Engineer: The target is small nuclear ribonucleoprotein G: MSKAHPPELKKFMDKKLSLKLNGGRHVQGILRGFDPFMNLVIDECVEMANSGQQNNIGMVVIRGNSIIMLEALERV

The starting antibody Fv, numbered sequentially along each chain, is: VH: QVQLVQSGAEVKKPGASVKVSCKASGYSLKFSYINWVRQAPGQGLEWMGEIFFVLGSPYYDEKFQGRVTMTRDTSISTAYMELSRLRSDDTAVYYCAREKGGDGDGYAYWGQGTTVTVSS VL: DIQMTQSPSFLSASVGDRVTITCRASQSIEDFLAWYQQKPEKAPKRLIYKASTLQSGVPSRFSGSGSGTEFTLTISSLQPEDFATYYCQQGYGLPYTFGQGTKLEIK

Co-folded model of the target and the binder:
């Protein structure tokens, strides 16, 4: 099933984002693309551990249904 | 500099299929959307669809839904567009073009075009 | 689907003229508008993106303006190499759509 790209995600392209995911996980990274089902490709992704430890995890795909909150860390 | 090189011209009979390739060199297509645009003789540009290269997720214009398939092979930096059940009005030049990250800014890089002629 | 309508469809002008081509969208597309130049038997070349940002390597006599539903491409002093067909394209929503084109001819 194909869907249109949401215009609001286009404005976040190449911006550093903070994402709150299911299971209490937090990541930050740069939005490089998305598909019609809101799967996001995040580059230079860093996982923010509860300890304060930051873990570089590189490029990841984040499924839209795993996202609780999405925030731009740069002006849009 | 990005260079998109397309496969050569094709002559097809009605009812056949055609598969056009679009190979990138000198650049990674990783976060690119490869868009396919066609142009019938003497006519304007017609958007057909796109594929997000890293995920392989296509989106098709409704006009082509059911007849078009867009795929890619990441190992050789190549995108493909296949159009089935060809008709004479599918005669056109078919272009691939690179969209950076789905940004909606159009395309700085285009393939050279592939002429597909559908005739009895 | 978002319809893009260009005007005029044909334009005749002389070298040195100031030329304006208009593109109208059937709904707001914010600034997700690109302009292309196409010469015969060539792929289109992007001139402008984000309505007003000049593509690197494109001469400064080209400019774009507008937002929402009304957009213009302006050539401030027409040169011999500018005779071509010009297209706008919206990138706001899928399917992306092109205007029908404006053929710019020498008078």
């Amino acid at each position: 099933m194909s869907k249109a790209h949401p215009p609001e995600l286009k404005k976040f392209m190449d911006k550093k984002l903070s994402l709150k995911l299911n299971g209490g996980r937090h990541v930050q990274g740069i939005l490089r693309g998305f598909d019609p089902f809101m799967n996001l490709v995040i580059d230079e992704c860093v996982e923010m551990a509860n300890s304060g430890q930051q873990n570089n995890i590189g490029m990841v795909v984040i499924r839209g249904n795993s996202i609780i909150m999405l925030e731009a860390l740069e002006r849009v | 500099q990005v260079q998109l090189v397309q496969s050569g011209a094709e002559v097809k009979k009605p009812g056949a299929s055609v598969k056009v390739s679009c190979k990138a060199s000198g650049y990674s297509l990783k976060f690119s959307y490869i868009n396919w645009v066609r142009q019938a003789p003497g006519q304007g540009l017609e958007w057909m669809g796109e594929i997000f290269f890293v995920l392989g997720s296509p989106y098709y214009d409704e006009k082509f839904q059911g007849r078009v398939t867009m795929t890619r092979d990441t190992s050789i930096s190549t995108a493909y567009m296949e159009l089935s059940r060809l008709r004479s009005d599918d005669t056109a030049v078919y272009y691939c073009a690179r969209e950076k990250g789905g940004d909606g800014d159009g395309y700085a890089y285009w393939g050279q075009g592939t002429t597909v002629t559908v005739s009895s | 689907d978002i319809q893009m309508t260009q005007s005029p469809s044909f334009l005749s002008a002389s070298v040195g003229d100031r030329v304006t081509i208009t593109c109208r969208a059937s709904q707001s597309i914010e600034d997700f508008l690109a302009w292309y130049q196409q010469k015969p038997e060539k792929a289109p070349k992007r001139l402008i993106y984000k309505a007003s940002t000049l593509q690197s390597g494109v001469p400064s006599r080209f400019s774009g303006s507008g937002s929402g539903t009304e957009f213009t491409l302006t050539i401030s002093s027409l040169q011999p190499e500018d005779f071509a067909t010009y297209y706008c394209q919206q990138g706001y929503g899928l399917p992306y759509t092109f205007g029908q084109g404006t053929k710019l001819e020498i008078k």

Analyst: All structures and outcomes here are computed rather than measured, so they are likely but unverified predictions.

Engineer: Does K to F at VH position 30 strengthen binding to the target?

Analyst: No, predicted binding gets weaker. VH K30 rests against target M59, while the phenylalanine variant has no reliable pose, leaving the cause unclear. The starting design remains the reference, meaning the best so far.

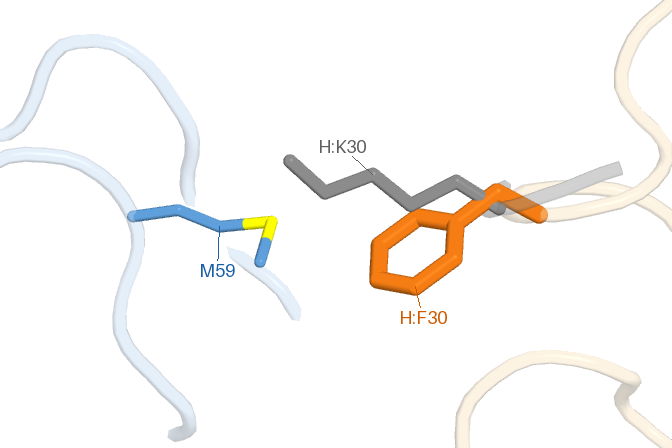
K to F at VH position 30 beside target M59, with the old side chain gray, the new one orange and the target blue. Throughout, dashed lines are the polar contacts of just the one model drawn; the description keeps to bonds found in a majority of the models.

Engineer: If we swap in E to H at VL position 30, does the binder hold on any differently?

Analyst: Yes, it is predicted to lose hold. VL E30 forms a salt bridge with K11 in a target helix. The variant cannot be placed confidently, but a mostly neutral histidine would presumably forfeit that charge pairing.

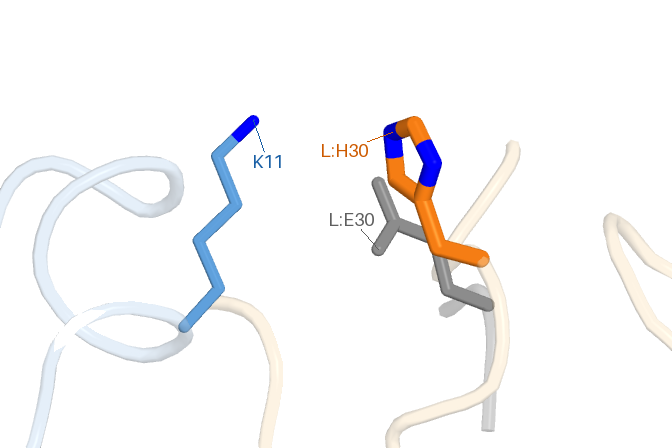
E to H at VL position 30, with target K11.

Engineer: Which better describes G to L at VL position 91: a stronger binder than the reference, or a weaker one?

Analyst: A stronger binder in the predictions, and it becomes the reference. The glycine backbone hydrogen-bonds to target K10, which leucine only grazes. VH E50, Y59 and K100 also lose their respective contacts with target H5, K3 and D14, so the contacts don't explain the gain.

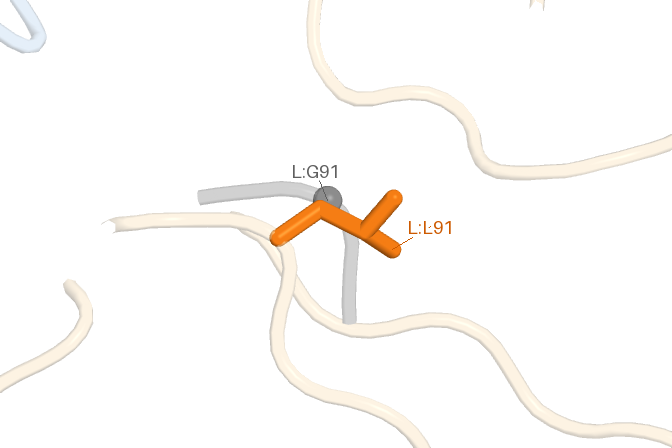
G to L at VL position 91, with no target residue close enough to draw.

Engineer: How would binding shift with Y to F at VH position 33?

Analyst: It is predicted to weaken sharply. VH Y33 hydrogen-bonds to the backbone of target F34, on a strand. Phenylalanine lies against F34 but lacks the hydroxyl, which probably matters. Elsewhere, VH L55 and S57 lose packing, and gains such as a salt bridge from VH K100 to target D14 do not compensate.

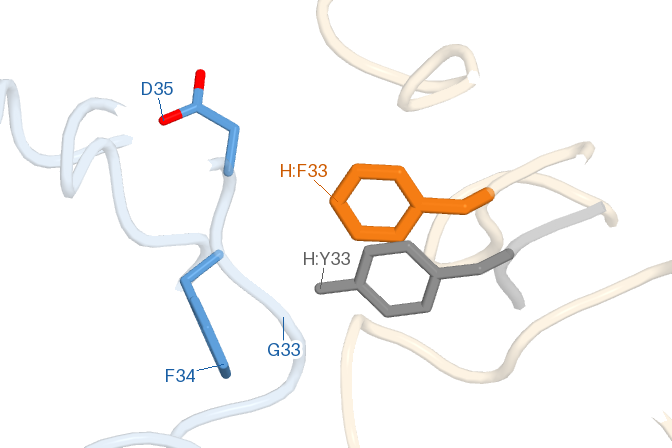
Y to F at VH position 33, with target G33, F34 and D35.

Engineer: Explain whether G to S at VH position 101 gains or loses affinity compared with the reference.

Analyst: It gains predicted affinity and is carried forward. Glycine skims target M13 and R32, and serine skims target M13 and D14. Such faint contacts offer no clear reason for the improvement.

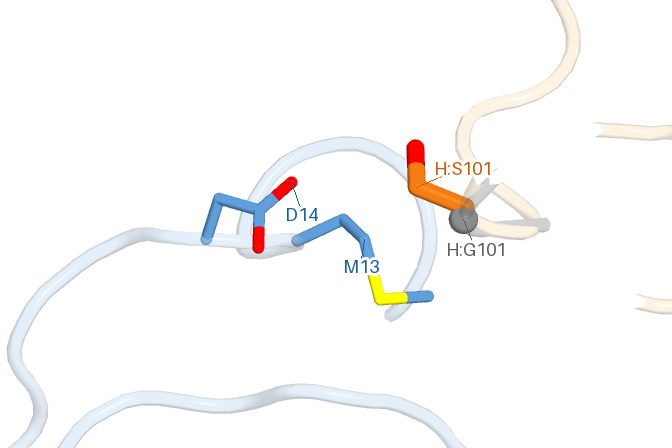
G to S at VH position 101, with target M13 and D14.

Engineer: Does Y to W at VH position 33 strengthen binding?

Analyst: No, modelled binding gets much weaker. No dependable pose emerges, but the larger ring probably cannot reproduce tyrosine's hydrogen bond to the target F34 backbone.

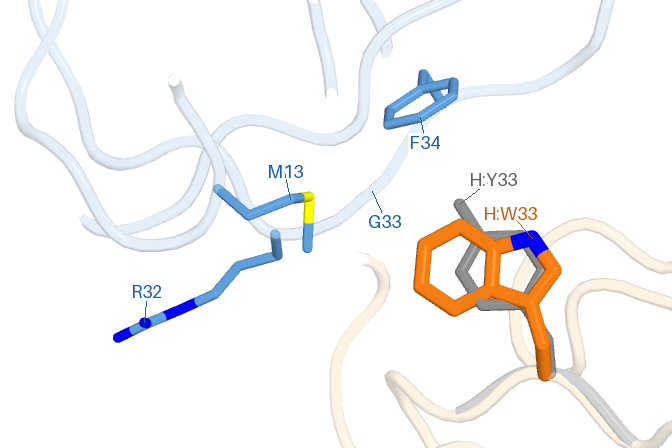
Y to W at VH position 33, with target M13, R32, G33 and F34.

Engineer: If we swap in S to K at VH position 57, does the hold change?

Analyst: Yes, the predicted hold is far weaker. VH S57 both touches and hydrogen-bonds to target D35. Lysine keeps the packing but forms neither that bond nor a salt bridge, suggesting that geometry matters more here than opposite charge. New contacts from VL L94 and Y96 to target H5 don't rescue it.

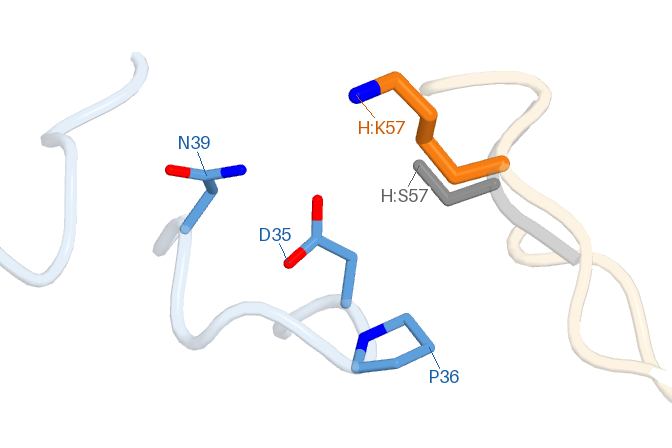
S to K at VH position 57, with target D35, P36 and N39.

Engineer: Does Y to I at VL position 92 make a stronger binder or a weaker one?

Analyst: A stronger one, as computed, and this is the new reference. Both side chains sit against P7 in a target helix. A compact aliphatic group may fit the proline ring better, though the unchanged contact cannot establish that.

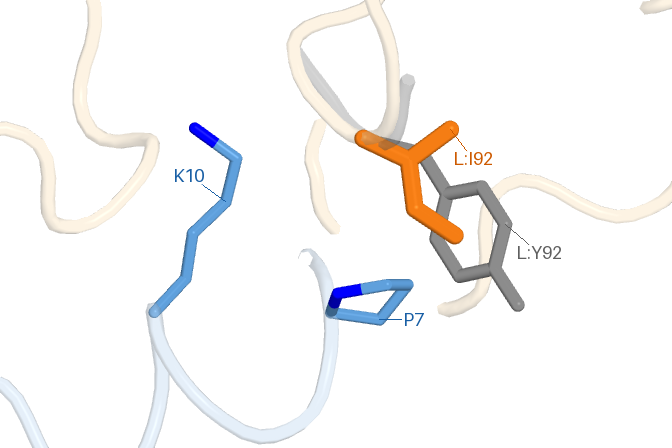
Y to I at VL position 92, with target P7 and K10.

Engineer: How would binding shift if the binder took on D to N at VH position 103?

Analyst: It is expected to stay about the same, so the reference keeps aspartate. Both residues lean on target M13, suggesting that this contact doesn't need the negative charge.

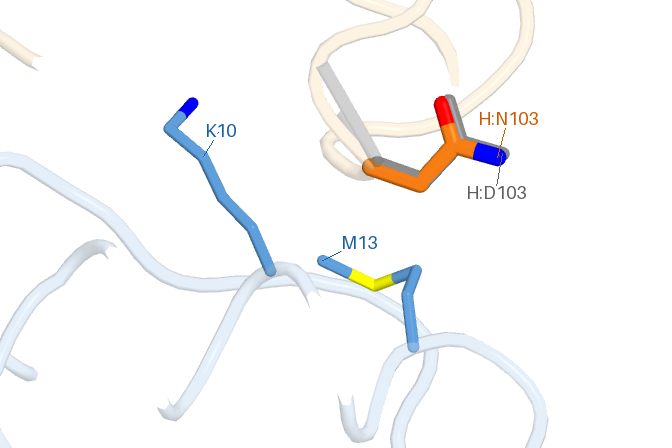
D to N at VH position 103, with target K10 and M13.

Engineer: Explain whether Y to H at VH position 33 gains or loses affinity.

Analyst: It loses predicted affinity. The hydrogen bond to the target F34 backbone gives way to a glancing contact, although the VH G102 backbone gains a bond to target K10. Histidine is polar but probably too short to stand in for tyrosine.

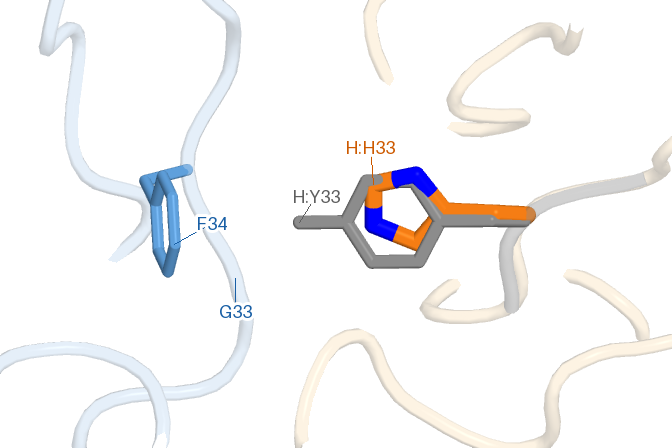
Y to H at VH position 33, with target G33 and F34.

Engineer: Does L to N at VH position 55 strengthen binding?

Analyst: No, computed binding falls steeply. VH L55 nestles against D35 and V41 on the target's strands. The variant's pose is uncertain, but a polar amide is plausibly a poor partner for the hydrophobic valine.

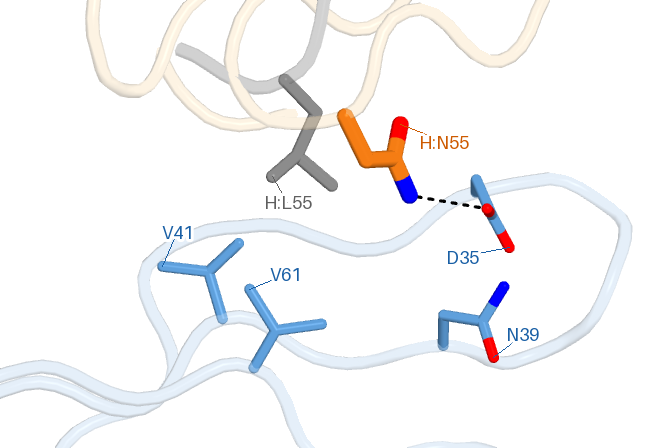
L to N at VH position 55, with target D35, N39, V41 and V61.

Engineer: With F to Q at VH position 31, does the binder hold on any differently?

Analyst: Yes, it is predicted to hold far less well. VH F31 spans target R32, V41 and M59, whereas glutamine retains only R32. VH K30 also loses target M59. The ring's hydrophobic coverage seems to outweigh new contacts from VH L55 to target V61 and VH G102 to target K10.

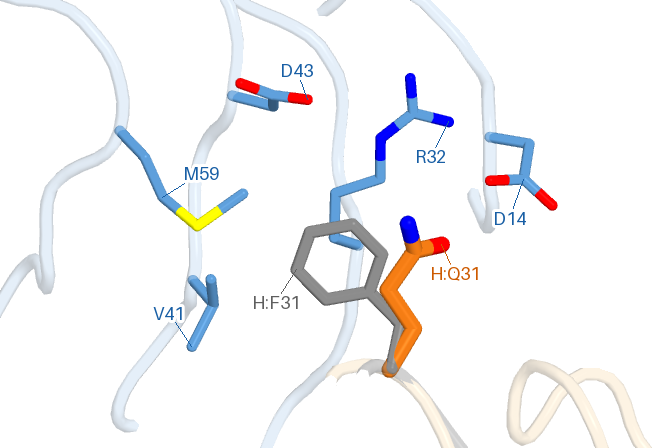
F to Q at VH position 31, with target R32, V41 and M59 among the residues drawn.

Engineer: Which describes G to K at VH position 102: stronger than the reference, or weaker?

Analyst: Weaker, by prediction. Glycine lightly brushes target K10, M13 and F34. Lysine settles against M13 and F34, but VL F32 loses its packing with target K11. The added bulk may disturb the fit nearby.

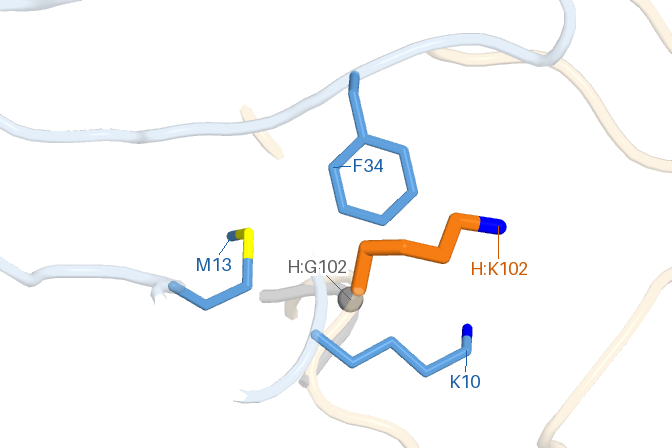
G to K at VH position 102, with target K10, M13 and F34.

Engineer: How would binding shift with F to M at VH position 52?

Analyst: It is expected to weaken greatly. VH F52 covers target G33, F34, D35 and V41, and methionine keeps only V41. VH V54 and L55 pick up packing, but apparently cannot replace a flat ring lying across the strands.

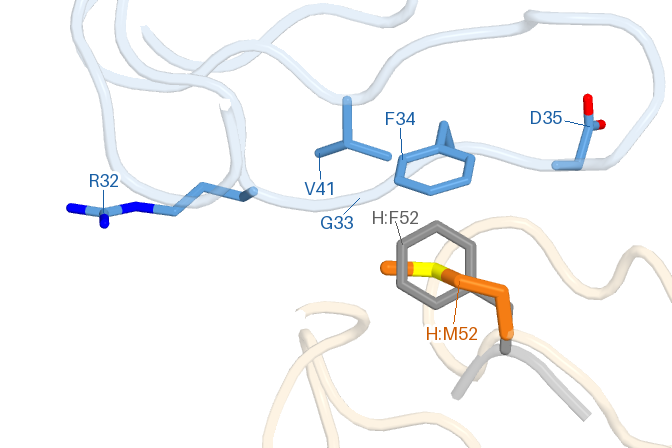
F to M at VH position 52, with target R32, G33, F34, D35 and V41.

Engineer: Explain whether L to D at VH position 55 gains or loses affinity.

Analyst: It loses a great deal of predicted affinity. Without a trustworthy pose, the reason is an inference: aspartate would remove leucine's hydrophobic contact with target V41 and bring a like charge near target D35.

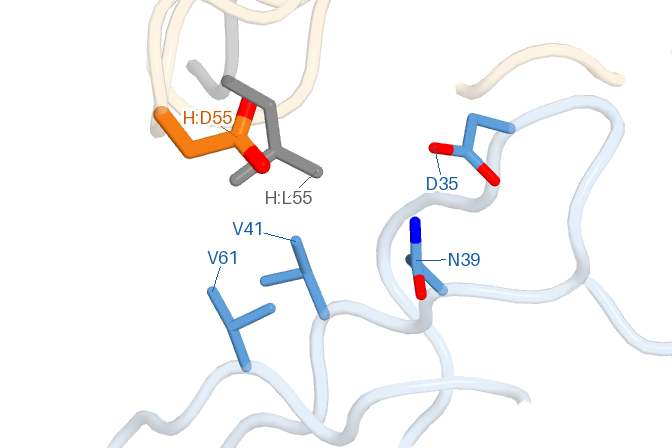
L to D at VH position 55, with target D35, N39, V41 and V61.

Engineer: Does L to F at VH position 55 strengthen binding?

Analyst: No, predicted binding is far weaker, and the pose is again unresolved. Phenylalanine is hydrophobic yet fares badly like asparagine and aspartate, so the site by target D35 and V41 probably also requires leucine's size and shape.

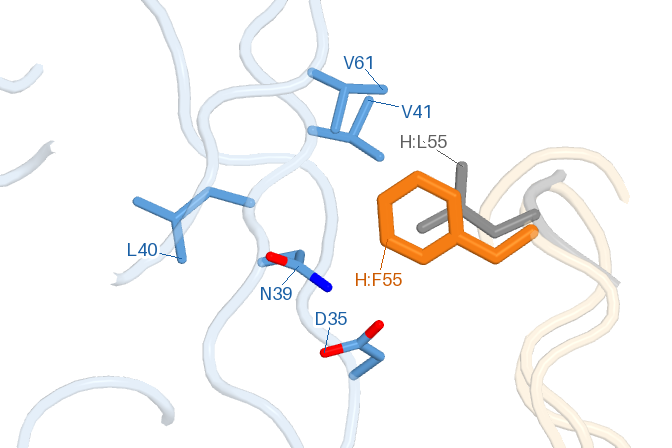
L to F at VH position 55, with target D35, N39, L40, V41 and V61.

Engineer: If we swap in Y to F at VL position 96, does the hold change?

Analyst: Yes, the modelled hold loosens. VL Y96 lies against target K10 and hydrogen-bonds to it, while phenylalanine scarcely reaches it. The hydroxyl likely secures that lysine.

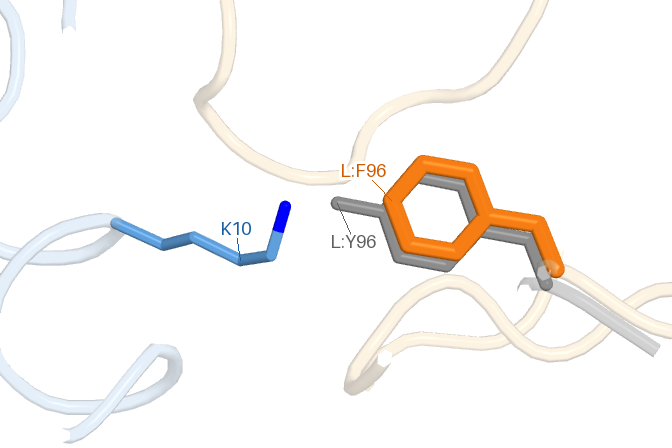
Y to F at VL position 96, with target K10.

Engineer: Does S to Y at VH position 57 give a stronger binder or a weaker one?

Analyst: A much weaker one in the predictions. Tyrosine loses serine's hydrogen bond and hardly meets target D35. VH F31 also loses target V41, and VH F52 loses target F34. Taken with lysine, this suggests that large side chains fit poorly here.

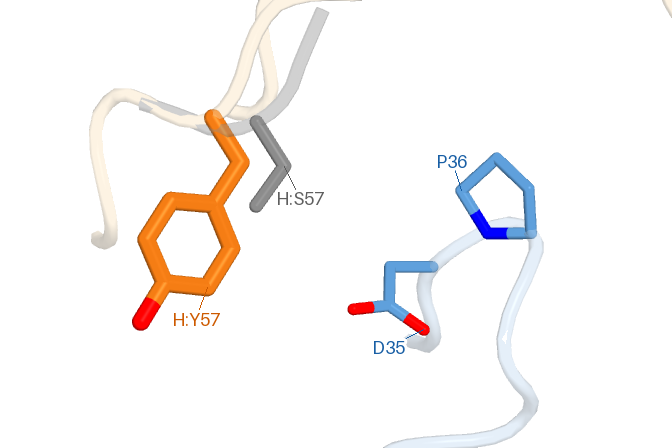
S to Y at VH position 57, with target D35 and P36.

Engineer: Which design is best across the trials?

Analyst: The one combining G to L at VL position 91, G to S at VH position 101 and Y to I at VL position 92. It has a confidently modelled interface and is predicted to bind far better than the start.

Its sequence is: VH: QVQLVQSGAEVKKPGASVKVSCKASGYSLKFSYINWVRQAPGQGLEWMGEIFFVLGSPYYDEKFQGRVTMTRDTSISTAYMELSRLRSDDTAVYYCAREKSGDGDGYAYWGQGTTVTVSS VL: DIQMTQSPSFLSASVGDRVTITCRASQSIEDFLAWYQQKPEKAPKRLIYKASTLQSGVPSRFSGSGSGTEFTLTISSLQPEDFATYYCQQLIGLPYTFGQGTKLEIK

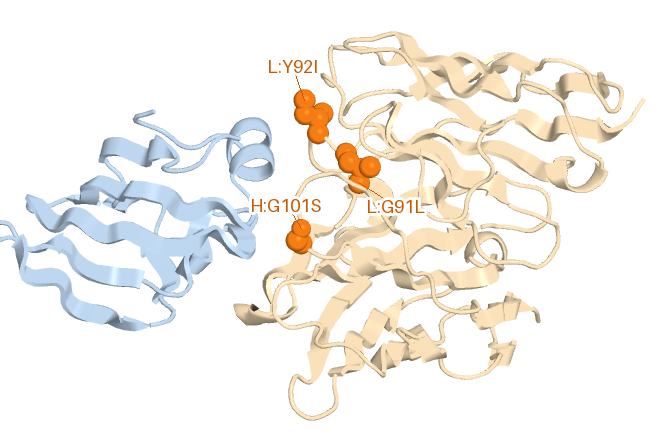
The final complex, with the target pale blue, the binder pale orange and side chains that differ from the start as orange spheres.

Engineer: What does this target want from a binder?

Analyst: The predictions favor, above all, a close fit to its strands. That means aromatic rings at VH F31 and F52 and a medium-sized aliphatic side chain at VH L55, all around target V41. It also means hydrogen bonds from the VH Y33 hydroxyl to the target F34 backbone and from small VH S57 to target D35.

On the helical side, they favor acidic VL E30 against target K11, the VL Y96 hydroxyl against target K10 and aliphatic VL I92 against target P7. VL L91 and VH S101 are preferred for unclear reasons, and VH position 103 accepts aspartate or asparagine.

The substitutions they disfavor add bulk at VH positions 55, 57 or 102, put polar groups at VH positions 31 or 55, or place phenylalanine at VH position 30. They also argue against giving up the VH F52 ring, the VL E30 charge or either hydrogen-bonding tyrosine.